A binder for this STAS domain-containing protein from Shewanella faces a largely helical surface where hydrocarbon and aromatic side chains lie among polar and acidic ones. The chemical problem is to cover the greasy parts closely without stranding polar groups away from water. All structures here are predicted, and every effect on binding is judged by computation on those models, not by measurement.

The target sequence is: MLEFVTQGDRCKLVGELSQQAVVQHWPKVDGLIGNQVNNLDLSGLIYSDTAGIALLIHLCGLATQAGRTLTLHSAPAQLQKLIGLYDLQDFFVEEAQ

The starting binder is a nanobody: QVQLVESGGGSVQAGGSLRLSCAASGTTLSTYNMGWFRQAPGKEREGVAALFTLFGLTYYADSVKGRFTVSLDNAKNTVYLQMNSLKPEDTALYYCAATSRRSGLSFGPGKYDYWGQGTQVTVSA

Backbone model:
Amino acid sequence: MLEFVTQGDRCKLVGELSQQAVVQHWPKVDGLIGNQVNNLDLSGLIYSDTAGIALLIHLCGLATQAGRTLTLHSAPAQLQKLIGLYDLQDFFVEEAQ
Amino acid sequence: QVQLVESGGGSVQAGGSLRLSCAASGTTLSTYNMGWFRQAPGKEREGVAALFTLFGLTYYADSVKGRFTVSLDNAKNTVYLQMNSLKPEDTALYYCAATSRRSGLSFGPGKYDYWGQGTQVTVSA
Repeated sequence: MLEFVTQGDRCKLVGELSQQAVVQHWPKVDGLIGNQVNNLDLSGLIYSDTAGIALLIHLCGLATQAGRTLTLHSAPAQLQKLIGLYDLQDFFVEEAQ
Repeated sequence: QVQLVESGGGSVQAGGSLRLSCAASGTTLSTYNMGWFRQAPGKEREGVAALFTLFGLTYYADSVKGRFTVSLDNAKNTVYLQMNSLKPEDTALYYCAATSRRSGLSFGPGKYDYWGQGTQVTVSA
């Protein structure tokens, strides 16, 4: 189960960012987070797989396409292992701002 | 050494189509993020399309969205820009560019390390 908790310009992801969650949310990805959101807090994620990383990167790409920057914060240790495997470190910041 | 060579430019009437190619040597394009840029006379170079190759994700400037499509042919180590429904405003020198996957996604030319020489596209009314 994946939940999105939005407060102002920040949105916290809580739960599992799995292939199943990606398939569920991908059809509505353009509106998945509000246009006011510039910061995703990843500290509530307990699991992610490669499809989950692809969704996060896609959200960043959509923001860039719209002239905005979406910053990914506080990836937990399990996700950090995948980030390192794919050499995606520069997409993520380690601490919430 | 990474080298990028664009081709496929030319003159076309408004409403027409062109396909630009960007062939790479000295590397495998699938390990880079790719961008297409254009520069009209008297204007700054602007991003047109971006490709995040690892996941096949594509992004477009508002002015070309729905008309232009980026694709990658891994076997030919070539990225393409299919340009449909061309307008006179699309007239420009078109460049392909590459950057390391680590550098993120950007329409900003300053983020790209490798550039082709460009290919001219001219769209007459």

Residues are numbered sequentially along each chain, not by an antibody scheme. The starting design is the initial running best, and each variant is made from the running best and compared with it.

Leucine in place of Phe55, in the binder's CDR2, comes out far behind in the prediction. The phenylalanine lies against the target's Thr50, Ile53, Ala54 and Ile57, while the leucine variant cannot be placed reliably on the target. Leucine is also hydrophobic, so this helical patch probably needs the breadth of a ring. Phe55 stays.

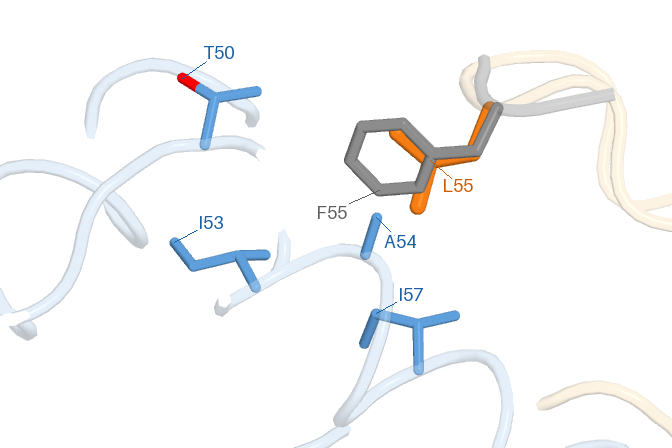
Leucine in place of Phe55 near target Thr50, Ile53, Ala54 and Ile57, with the old side chain gray, the new one orange and target residues blue. Only one of the repeated predictions is pictured each time, with dashes for its possible hydrogen bonds; only those that persist from model to model count as bonds in the text.

With asparagine in place of Leu105 in CDR3, the nanobody is a poorer predicted binder. Leucine rests on the target's Phe91, whereas asparagine only brushes it, along with Ile57, Cys60, Gly61 and Thr64. The binder's Arg101 also leaves target Leu88, and its Arg102 loses a salt bridge to Asp90. A polar amide seems a poor match for these mostly nonpolar surroundings, and leucine is retained.

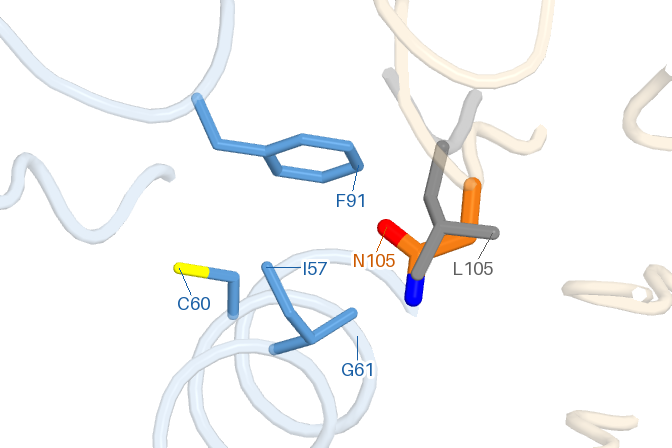
Asparagine in place of Leu105, with target Ile57, Cys60, Gly61 and Phe91.

Phenylalanine in place of Leu57 in CDR2 is predicted to boost binding. Leucine meets the target's Trp26, Ile57 and His58; phenylalanine keeps Trp26 and His58 and trades Ile57 for Ala54. A flat ring plausibly fits better beside two aromatic side chains, enough to outweigh the loss of the salt bridge from binder Arg102 to target Asp90. This variant becomes the running best.

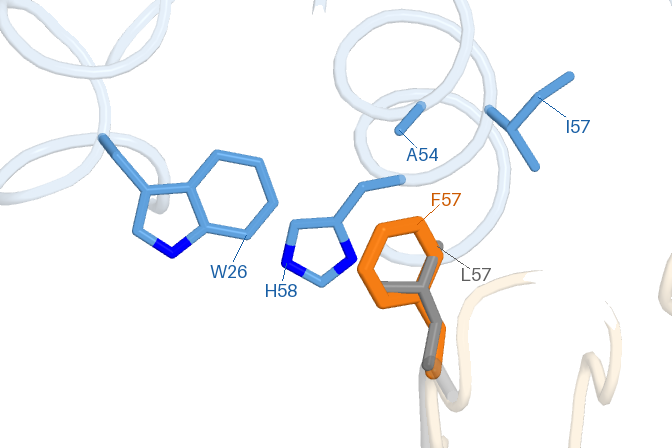
Phenylalanine in place of Leu57, with target Trp26, Ala54, Ile57 and His58.

Isoleucine in place of the binder's Phe57 makes a much poorer predicted binder. The ring's contacts with target Trp26, Ala54 and His58 give way to a complex too uncertain to interpret. Since leucine, an isomer, supports a defined interface, isoleucine's branching next to the backbone may be the difficulty. Phe57 remains.

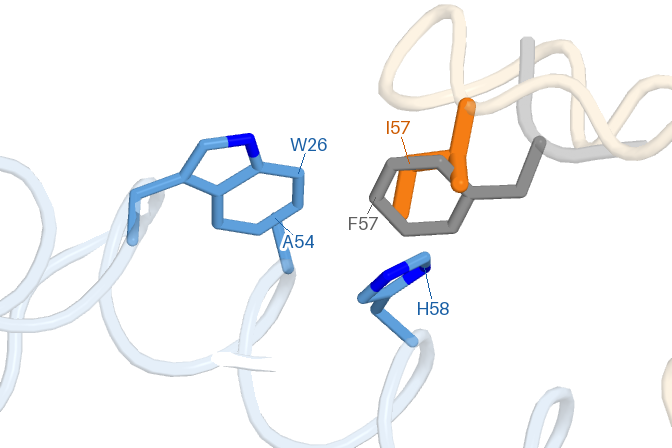
Isoleucine in place of Phe57, with target Trp26, Ala54 and His58.

Lysine in place of Leu105 in CDR3 is predicted to diminish binding sharply. In the running best, leucine only grazes the target's Gly61, Thr64 and Phe91, yet with lysine no dependable binding arrangement emerges. As with asparagine, the likely cost is drawing a water-loving group into a sheltered spot, and a charge would cost more. The substitution is dropped.

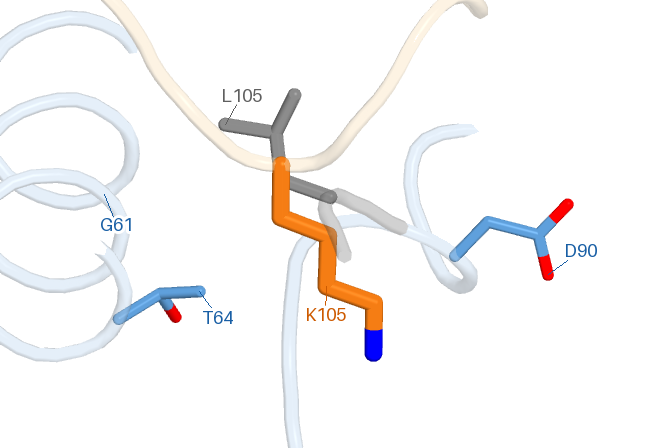
Lysine in place of Leu105, with target Gly61, Thr64 and Asp90.

A variant with arginine in place of Gly104, also in CDR3, comes out ahead in the prediction. Glycine makes only slight contact with target Phe91, while arginine reaches a target loop and hydrogen-bonds to the backbone of Leu70. The binder's Arg102 exchanges its salt bridge with Asp87 for a hydrogen bond to the Tyr86 backbone and contact with Leu88, and binder Ser103 settles against Asp90. The gain may come from the new bond, the resettled loop or both. Arg104 joins the running best.

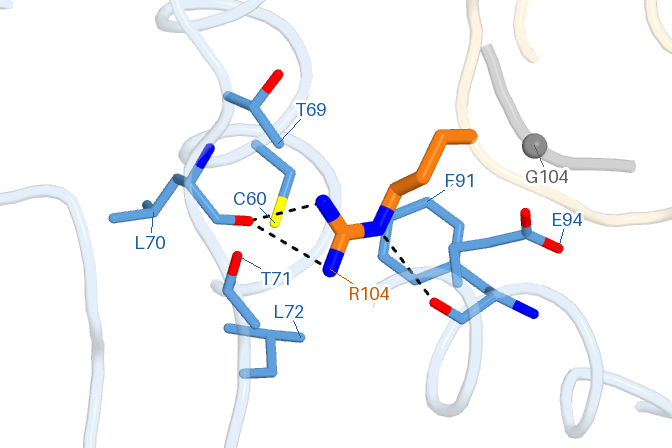
Arginine in place of Gly104, with target residues including Leu70, Leu72 and Phe91.

Proline in place of the binder's Arg104 leaves predicted binding about level. The bond to target Leu70 disappears, but proline nestles against Asp90 and Phe91, and binder Leu105 gains a backbone hydrogen bond to Thr64. Close contact and a stiffer loop apparently compensate for the lost reach. With no clear gain, arginine stays.

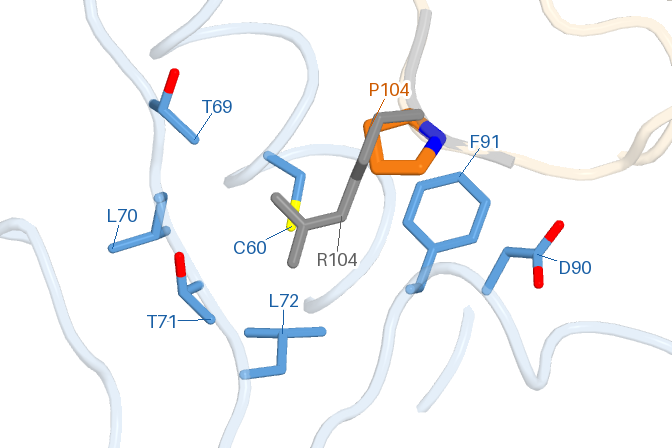
Proline in place of Arg104, with target residues including Leu70, Asp90 and Phe91.

Putting proline in place of Phe57 in CDR2 sends the variant far behind in the prediction. The modelled complex becomes unreliable, so nothing can be said to replace the contacts with target Trp26, Ala54 and His58. Proline is short and constrains the backbone, and either property could be responsible. The running best is unchanged.

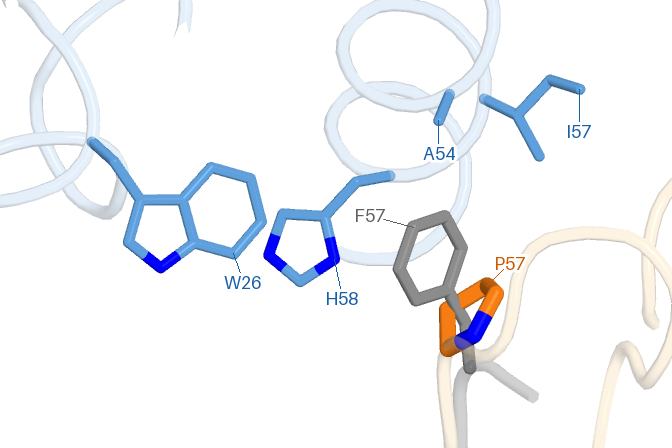
Proline in place of Phe57, with target Trp26, Ala54, Ile57 and His58.

Leucine in place of Phe52 in CDR2 makes little difference to predicted binding. The ring touches the target's Ile57 and Phe91, while leucine merely skims Ile57. Meanwhile binder Leu105 closes on Gly61 and Thr64, binder Arg102 returns from Tyr86 and Leu88 to its salt bridge with Asp87, and binder Ser103 leaves Asp90. These shifts in CDR3 may offset the smaller side chain. Phe52 is kept.

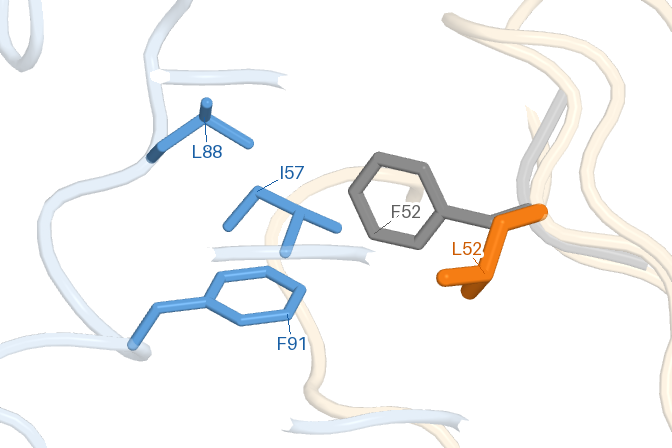
Leucine in place of Phe52, with target Ile57, Leu88 and Phe91.

Tyrosine in place of Arg104 in CDR3 gives a poorer predicted binder. The hydrogen bond to target Leu70 is replaced by a glancing touch on Phe91, and binder Arg102 loses its hold on Tyr86 and Leu88. Tyrosine seems to offer neither arginine's flexible reach nor proline's compact fit, so Arg104 remains.

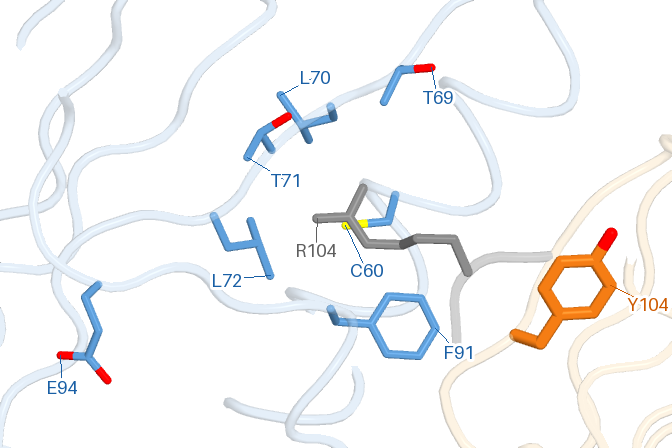
Tyrosine in place of Arg104, with target residues including Leu70, Leu72 and Phe91.

Isoleucine in place of Leu105 in CDR3 comes out ahead in the prediction. By now leucine has only a marginal contact with the target's Thr64, and isoleucine sits firmly against it. Moving the branch toward the backbone probably improves the fit while keeping the hydrocarbon character that asparagine and lysine lack. Ile105 is carried forward in the new running best.

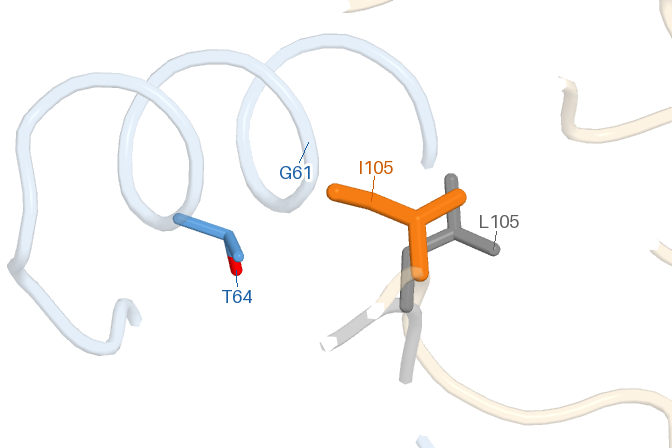
Isoleucine in place of Leu105, with target Gly61 and Thr64.

Tyrosine in place of Phe107, further along CDR3, is predicted to diminish binding greatly. Both rings make only faint contact with the target's Thr64 and Gln65, and the one contact lost is between binder Arg102 and target Leu88. The contacts do not explain so large an effect from an added hydroxyl. Phe107 stays.

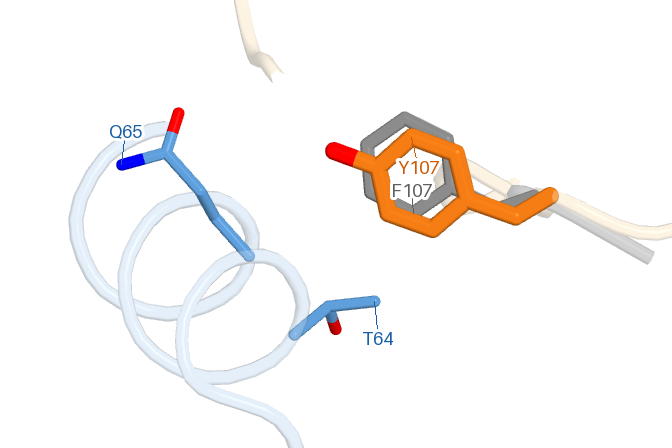
Tyrosine in place of Phe107, with target Thr64 and Gln65.

With valine in place of Phe57 in CDR2, the variant is a far poorer predicted binder. It finds no trustworthy position on the target. Valine branches early, as isoleucine does, and is shorter still, so it probably cannot span target Trp26, Ala54 and His58 as the ring does. Phenylalanine is retained.

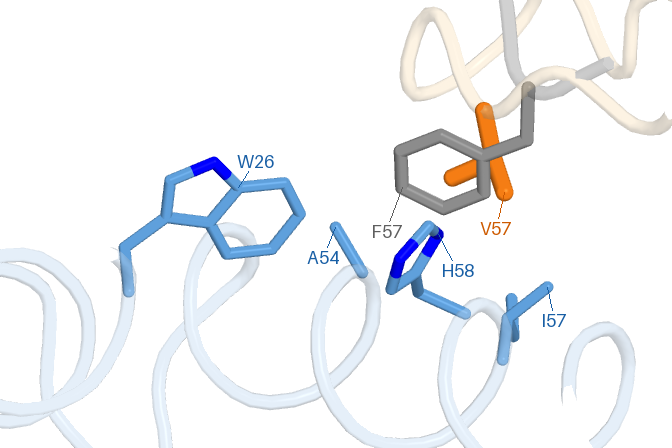
Valine in place of Phe57, with target Trp26, Ala54, Ile57 and His58.

Phenylalanine in place of the binder's Thr58 in CDR2 comes out roughly even in the prediction. Either residue only just reaches target Gln65, and the variant loses a contact between binder Leu54 and target Leu88. The ring appears to find little surface to cover, and the running best keeps threonine.

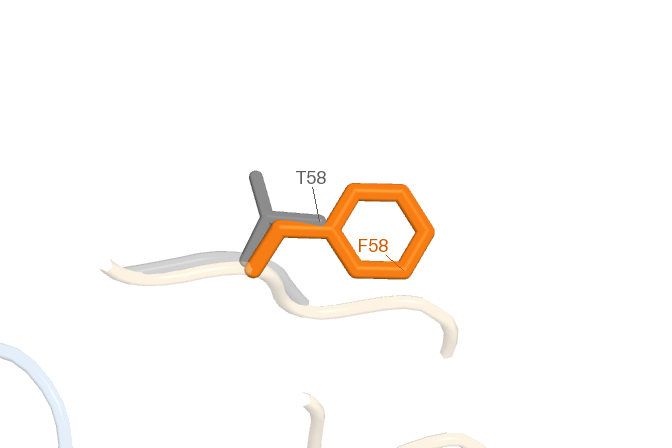
Phenylalanine in place of Thr58, with no target residue close enough to be drawn.

Glutamate in place of Tyr59 in CDR2 falls far behind in the prediction. Tyrosine hydrogen-bonds to the target's His58 and lies across His58, Gly61, Leu62 and Gln65, while the glutamate variant yields no credible complex. A carboxylate can accept hydrogen bonds, but it likely cannot replace the ring's coverage and is costly to bury beside a leucine. Tyr59 stays.

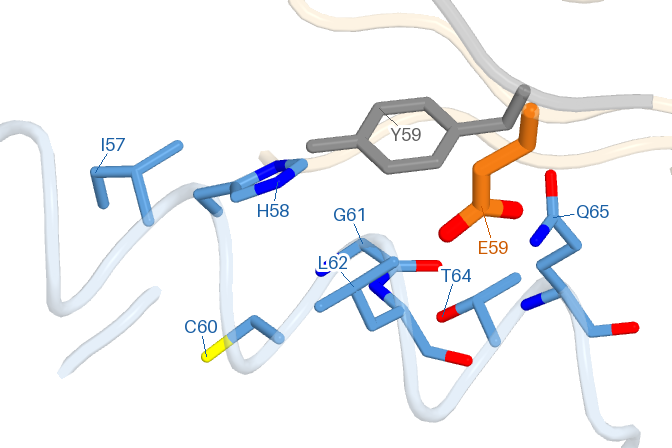
Glutamate in place of Tyr59, laid onto the earlier design's pose, with target residues including His58, Gly61, Leu62 and Gln65.

Asparagine in place of Arg102 in CDR3 leaves predicted binding essentially unchanged. Both residues hydrogen-bond to the backbone of target Tyr86 and touch Leu88, which suggests that the positive charge is dispensable here. Arginine is kept.

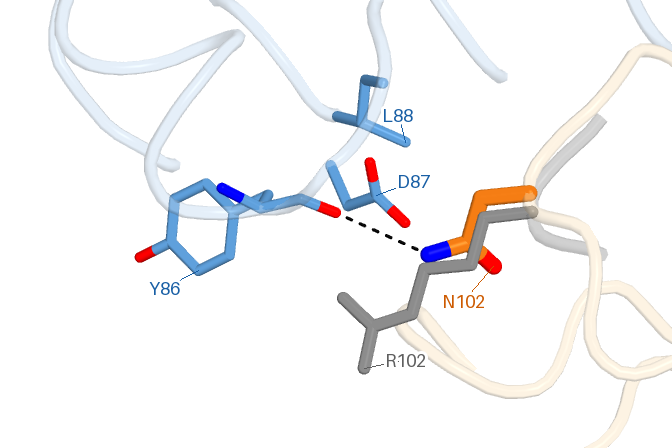
Asparagine in place of Arg102, with target Tyr86, Asp87 and Leu88.

The best design overall carries phenylalanine in place of Leu57, arginine in place of Gly104 and isoleucine in place of Leu105. It is a far better predicted binder than the start, with a confidently modelled interface.

Its sequence is: QVQLVESGGGSVQAGGSLRLSCAASGTTLSTYNMGWFRQAPGKEREGVAALFTLFGFTYYADSVKGRFTVSLDNAKNTVYLQMNSLKPEDTALYYCAATSRRSRISFGPGKYDYWGQGTQVTVSA

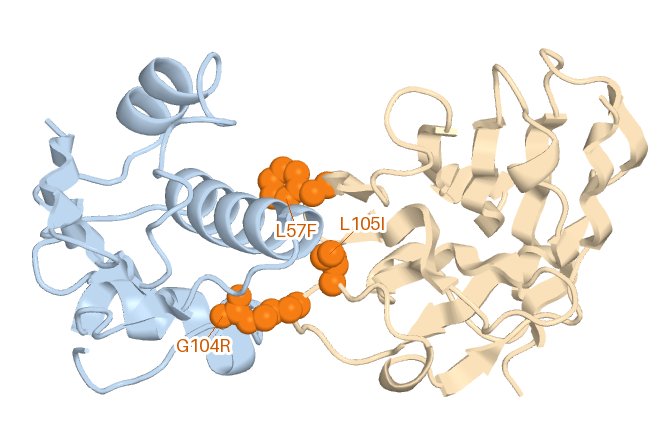
The whole final complex, with the target pale blue, the binder pale orange and the side chains that differ from the start as orange spheres.

For this target, the predictions favor aromatic CDR2 side chains over the helical face. Binder Phe55 covers target Ile53, Ala54 and Ile57; binder Phe57 meets Trp26, Ala54 and His58; and binder Tyr59 spans His58 to Gln65 with a hydrogen bond to His58. In CDR3, they favor isoleucine at 105 against target Thr64 and, at 104, an arginine that bonds to the backbones of target Leu70 and Phe91, though proline does about as well in the variant tested. Binder positions 52, 58 and 102 each tolerate the alternative tried. The predictions argue against leucine at binder position 55, early-branching residues or proline at 57, glutamate at 59, polar or charged side chains at 105, and tyrosine at 104 or 107.